The target is a bacterial PIG-L family deacetylase.

Target sequence: MKERARRSNILGGASDDRQETAQPSYNLTFMPKSLLAVLAHPDDESLGVGGTLAKYASEGVEVSLLTATRGDGGRFRGHPVGDPRHPGPAALASIRETELRAAAAVLGVRDVALLDYRDQHLDRANPREAIADIVRHLRRVRPDVVVTFGPDGAYGHPDHVAISQFATAATVAAADSAFALDAAESIREPHTVSKLYYIAWPATRGPRTSRR

Starting binder: MSKFTKEEMEELLDLIEKLFKEQNKDPNSPKIKKYLKEIAEILKKRALDVEVTLEKVPDKNGKKYDILFIDFK

Co-folded model of the target and the binder:
Amino acid sequence: MKERARRSNILGGASDDRQETAQPSYNLTFMPKSLLAVLAHPDDESLGVGGTLAKYASEGVEVSLLTATRGDGGRFRGHPVGDPRHPGPAALASIRETELRAAAAVLGVRDVALLDYRDQHLDRANPREAIADIVRHLRRVRPDVVVTFGPDGAYGHPDHVAISQFATAATVAAADSAFALDAAESIREPHTVSKLYYIAWPATRGPRTSRR
Amino acid sequence: MSKFTKEEMEELLDLIEKLFKEQNKDPNSPKIKKYLKEIAEILKKRALDVEVTLEKVPDKNGKKYDILFIDFK
């Protein structure tokens, strides 16, 4: 227990000379046994650290992914929701889940979970419910390290800001038995994450910006 | 590992709800820094196995945000 606070330069490493959030591959000072990425959307922007995740998976880290939305509000091949060539939100969510699971398999990600928050509306979600959902996954997956968006939301995307805040709060709540899940899920023990890392994403262009 | 009483956990969650609602209404509100400071105080007082830092961090456009950095046990 005491060694978690004794990691050399780890407290300062995440905050010391930041302009931007640190990417996991550049800022890990030890090789964790498990890592959970907590992201907002299943599209390419949600996998923007894919190379980093693949590297850690190839090195034996158990990499897991949780996305808060199913990407149901996005464009499809450039077409917005409502266009006849767009499959509609429900069909798009299914396509994006299939794409995410296929990409995750290629990257060596072992566990993929998607929540049902609505794309472009995560900032309007009930914080207590969203935090509880993430706590359930933290207590199930039991990661050593959590990675999420920085508090700036990469470029101010409201869903990225929201998931950053929910994931940060969830890492605190998951560690404490005072945060109770409902009775059906109370058998999962609290879990303390060793480190929370914030990442930055490249700016979204063209079709991807339709998510705002 | 119960570092919080039930009441303290509820207070923390209430502050997080206030923070979230205020950020959605006005991301430049001075109340945001106030809530972040109150959250940080609760965390420092009760989470003895974590180190918490409140810093201003710029985004890609140079706009600065108050951010909690947390280093867990």

All structures and binding effects here, however plausible, are computed predictions rather than measurements.

Round 1 is Q23Y/F69W. The binder's Q23, in helix 1, hydrogen-bonds to target Q165, and its F69, in strand 2, rests against target Y198. The predicted call: worse. The variant cannot be placed reliably on the target. Either larger side chain might crowd its site, but the pair can't be separated.

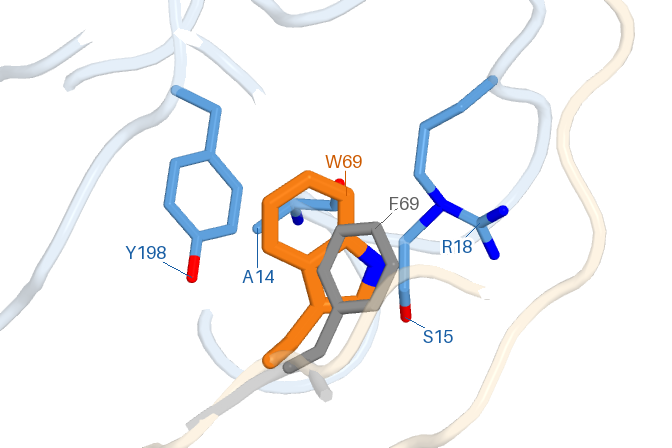
F69W near target R18 and Y198, overlaid on the earlier pose, with the old side chain gray, the new one orange and target residues blue. Here and below, any dashes link polar atoms that lie close in one sampled model; the text counts only contacts that most of the models share.

Round 2 tries L12Y in helix 1, where the leucine only grazes target V172. Once L12Y is introduced, the design becomes a much tighter binder in the prediction. The tyrosine packs against V172, probably because its ring spans a gap that leucine leaves open. Binder M9 also gains contact with target A173, and binder E55 and F69 with target R7. L12Y is carried forward.

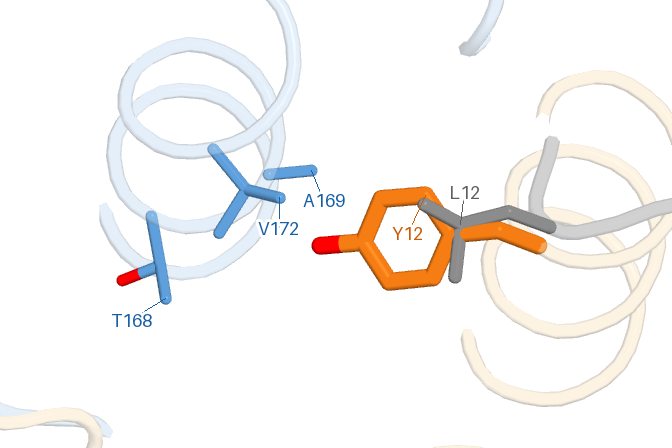
L12Y beside target T168, A169 and V172.

Round 3 is F72R, replacing a strand 2 ring that sits against target T171, V172 and L196. On this prediction, F72R would make binding weaker than in the best design so far. The arginine lies against target T192 instead, and binder D71 loses its hydrogen bond to target S8. A flexible, charged chain seems a poor substitute for a ring on this largely nonpolar patch.

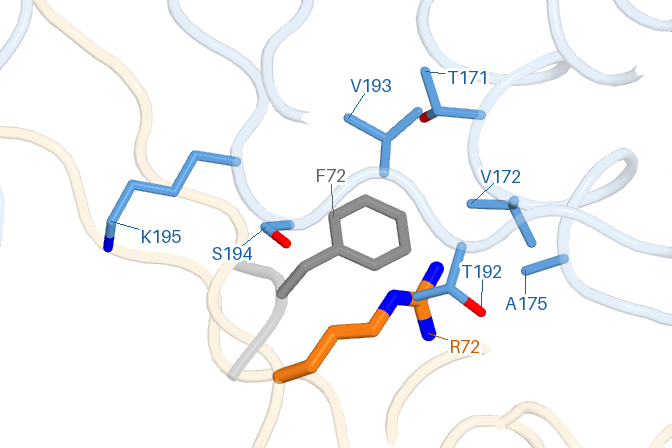
F72R with target T171, V172 and T192 to K195.

Round 4 makes F4N in the N-terminal loop. F4 packs against target V172 and D176, and its backbone hydrogen-bonds to D176. Predicted engagement of the target wanes sharply, and no dependable binding position emerges. Asparagine could still supply the backbone bond, so losing the nonpolar ring is the likelier problem.

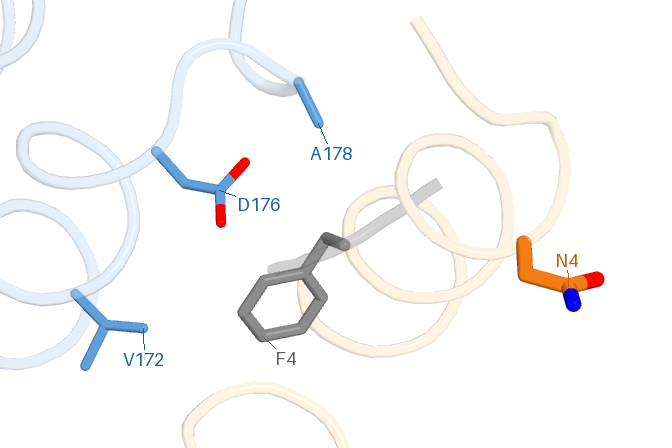
F4N near target V172, D176 and A178, overlaid on the earlier pose.

Round 5 is T53V, at a strand 1 threonine that hydrogen-bonds to target R7. The computed call: worse. Valine has a similar shape but no hydroxyl, and makes no lasting contact. Hydrogen bonds from binder I70 to target N9 and binder D71 to target S8 also disappear, suggesting that the threonine helps hold this target loop in place.

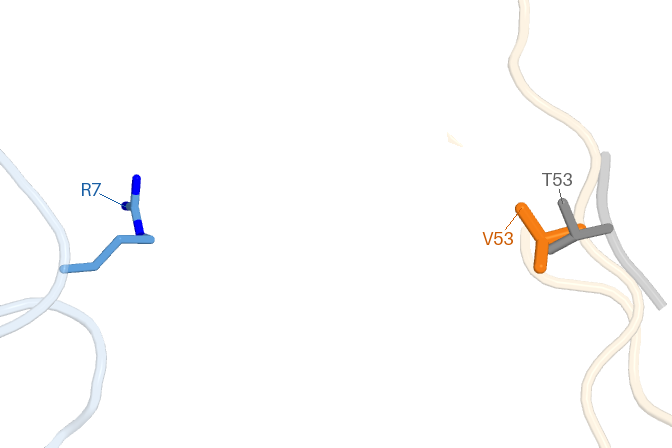
T53V next to target R7.

Round 6 combines L13S/E55D. In helix 1, L13 lies against target R128 and F179, while E55 in strand 1 forms salt bridges with target R4 and R7. With both introduced, the design is expected to be a far weaker binder. Its position on the target becomes uncertain. Serine gives up nonpolar surface and aspartate shortens the charge's reach, so either could be responsible.

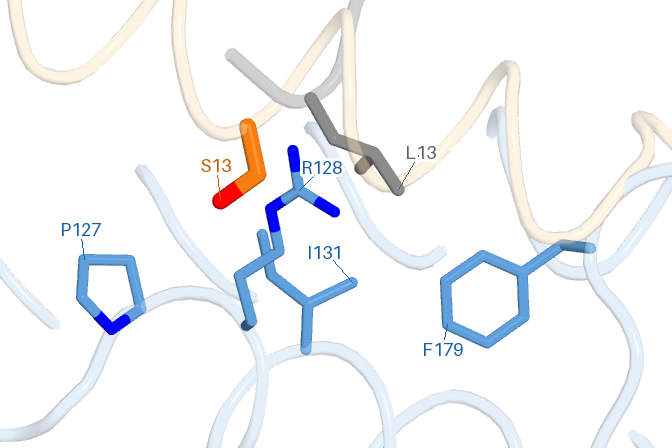
L13S among target P127, R128, I131 and F179, overlaid on the earlier pose.

Round 7 is K6Y/L13I, both in helix 1. K6 just brushes target A178, and L13 again starts against target R128 and F179. On this prediction, the pair would make binding much weaker, with no trustworthy placement. The site may need leucine's particular shape, and isoleucine suits helices less well, but K6Y could also be the cause.

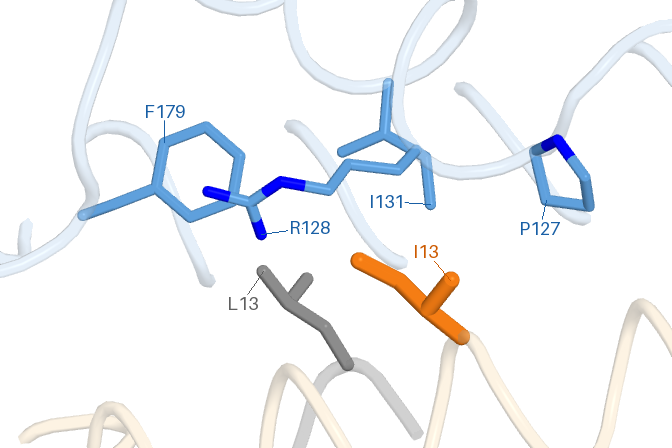
L13I among target P127, R128, I131 and F179.

Round 8 brings E51D/I70L. E51, in strand 1, has no consistent target contact. I70, in strand 2, touches target T168 and hydrogen-bonds through its backbone to target N9. Modelled engagement of the target intensifies. L70 keeps the same partners and D51 still has none, so the contacts don't explain the gain. Both mutations are kept.

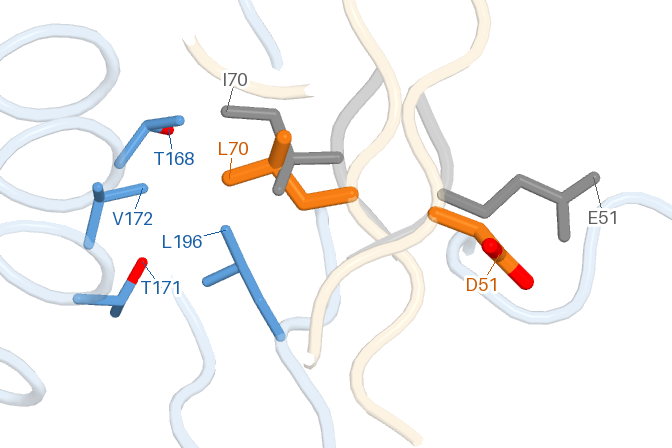
I70L and E51D, with target T168, T171, V172 and L196.

Round 9 is D14E/D71G. In helix 1, D14 forms a salt bridge with target R128. In strand 2, D71 forms one with target K195 and also packs against and hydrogen-bonds to target N9. The predicted call: far worse. E14 hardly reaches R128, G71 makes no stable contact, and the binder shifts, losing L70's backbone bond to N9 and N24's packing against target D123. Both salt bridges go together, and glycine may also loosen the strand, so the blame can't be divided.

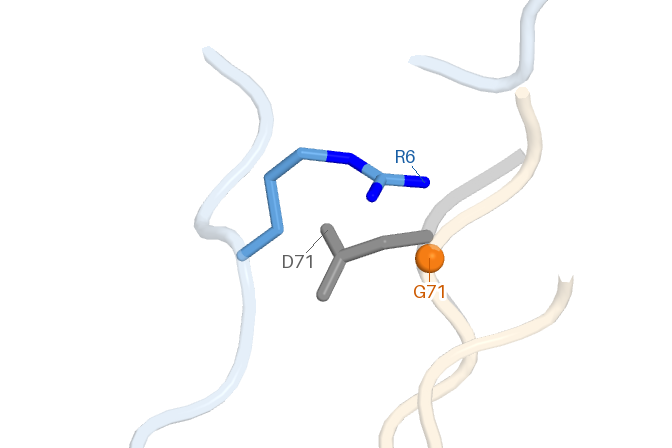
D71G with target R6, the old binder overlaid on the new pose.

Round 10 tests N24K. This helix 1 asparagine touches target D123 and hydrogen-bonds to its backbone. Once N24K is introduced, the design becomes a weaker binder in the model. The lysine gives up those contacts and lands near target R124, where the like charges probably repel.

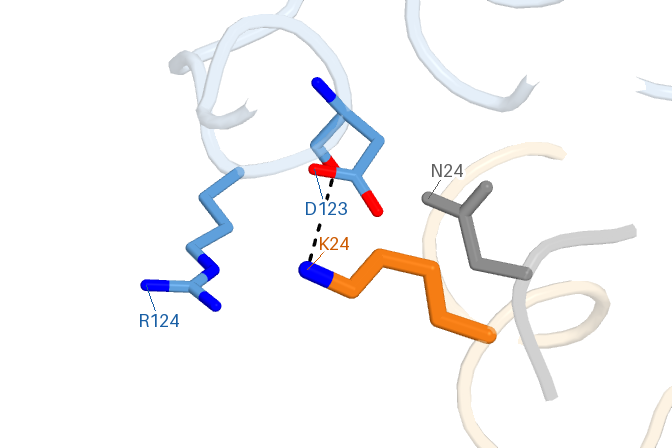
N24K beside target D123 and R124.

Round 11 is Y12F/L19M, both in helix 1. Y12 now rests on target A169 and V172, and L19 skims target Q165. On this prediction, the pair would make binding weaker. Both new residues keep those contacts, but binder L13 loses its packing against target R128, and binder N24 against target D123. The missing hydroxyl or the methionine might subtly reseat the helix, though neither is tested alone.

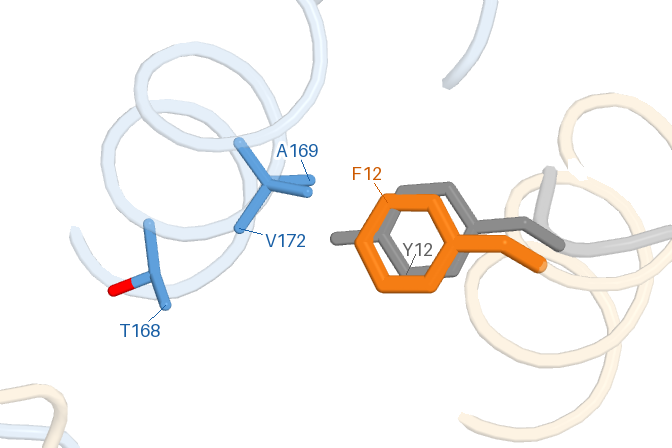
Y12F beside target T168, A169 and V172.

Round 12 pairs K60E/I67W. K60, in a loop, is in marginal contact with target Y155, and I67, in strand 2, packs against target P151. Predicted engagement persists about unchanged. E60 settles against Y155, W67 touches target V161 as well as P151, and binder L70 gains a backbone bond to target Y198. Extra contacts need not bring a net benefit, and the best design so far stays.

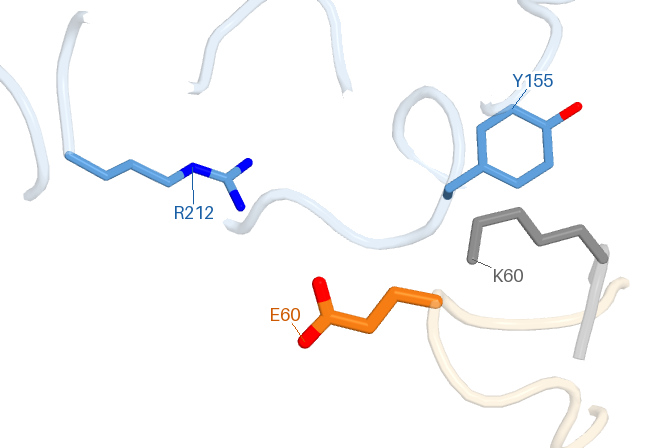
K60E with target Y155 and R212, the old binder overlaid on the new pose.

Round 13 is F20Y/I67L. F20, in helix 1, nestles among target D123, P127, A162 and F166, while I67 meets target P151. The computed call: far worse. Y20 hydrogen-bonds to the backbone of F166 and touches target Q165, but leaves D123 and A162. L67 keeps P151 and adds Q165. Binder Q23 and L70 lose their hydrogen bonds, and N24 its packing. The hydroxyl may displace the ring from a snug site, although I67L could contribute.

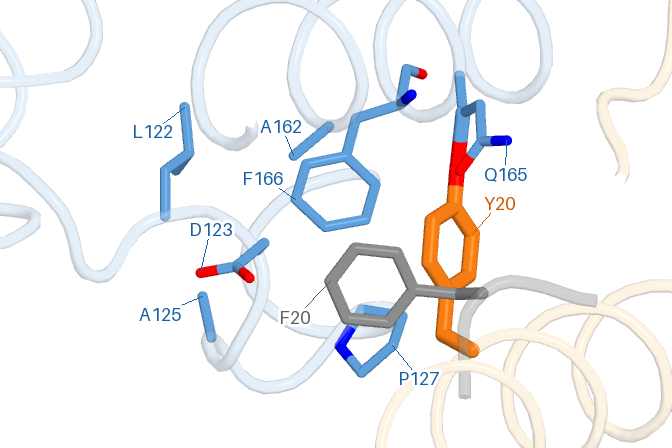
F20Y among target D123, P127, A162, Q165 and F166.

Round 14 makes K3R/F72Y. K3, in the N-terminal loop, has a backbone hydrogen bond to target D176, and F72 now lies against target T171, V193 and L196. With these introduced, the design is predicted to be a tighter binder. R3 keeps the backbone bond and adds a salt bridge to D176 and a hydrogen bond to the backbone of target V172. Y72 keeps the ring's packing, extends it to target S194 and K195, and hydrogen-bonds to T171 and, through its backbone, to K195. Binder T53 regains its bond to target R7, though N24 stops packing against target D123. Both mutations plausibly help by adding polar contacts while preserving the old ones, and both are carried forward.

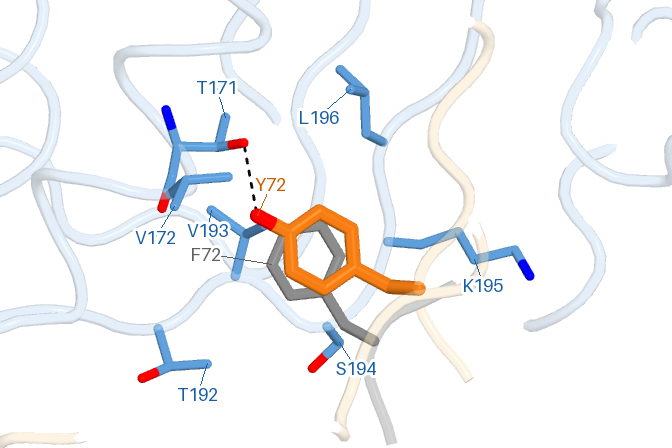
F72Y with target T171, V172 and T192 to L196.

Round 15 tries I67L alone, again replacing the isoleucine against target P151. On this prediction, I67L would make binding weaker. Leucine touches P151 and target D152, but binder T53, F69 and D71 lose contacts with target R7, I10 and N9, respectively. Leucine favors strands less than isoleucine or tryptophan does, which may unsettle the sheet facing that loop.

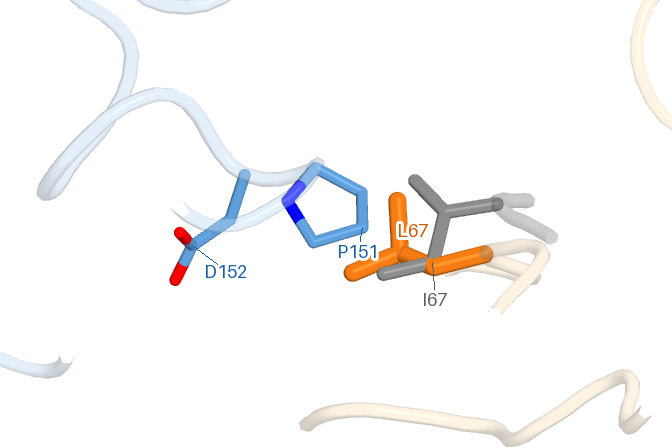
I67L beside target P151 and D152.

Round 16 is F4Y, at the ring that packs against target V172 and D176. Modelled engagement of the target falls steeply. Y4 retains the backbone bond to D176 but loses the packing. Together with F4N, this suggests the site wants a fully nonpolar ring and accommodates even an added hydroxyl poorly.

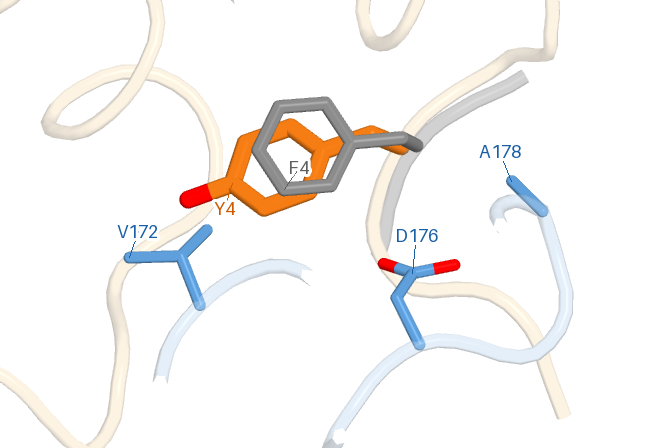
F4Y near target V172, D176 and A178.

The best design overall comes from round 14. It carries K3R/L12Y/E51D/I70L/F72Y and is predicted to bind far better than the starting binder, with a confidently modelled interface.

Final sequence: MSRFTKEEMEEYLDLIEKLFKEQNKDPNSPKIKKYLKEIAEILKKRALDVDVTLEKVPDKNGKKYDILFLDYK

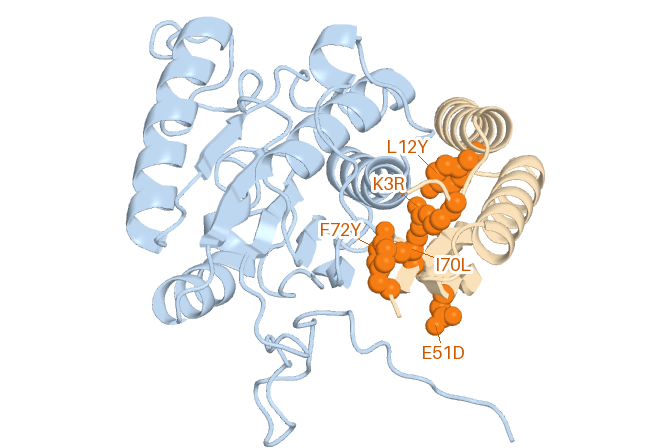
The final complex, with the target pale blue, the binder pale orange and side chains that differ from the start as orange spheres.

For this target, the predictions favor aromatic binder residues around target A169, T171 and V172: phenylalanine at position 4, tyrosine at 12, and a ring at 72, where tyrosine does well alongside R3. Binder L13 against target R128 and F179, and F20 against target P127 and F166, look worth keeping, though they were only changed in pairs.

Around that packing, the favored binder offers acidic E10, D14 and E17 to target R128, D71 to target K195, and R3 to target D176. Its strands hold the target's R7 to I10 loop through T53's hydroxyl, E55's charge, F69's ring, L70's backbone and D71. The predictions argue against polar groups on the binder's position 4 side chain, arginine at 72, valine at 53, leucine at 67, and a positive charge at 24 beside target R124.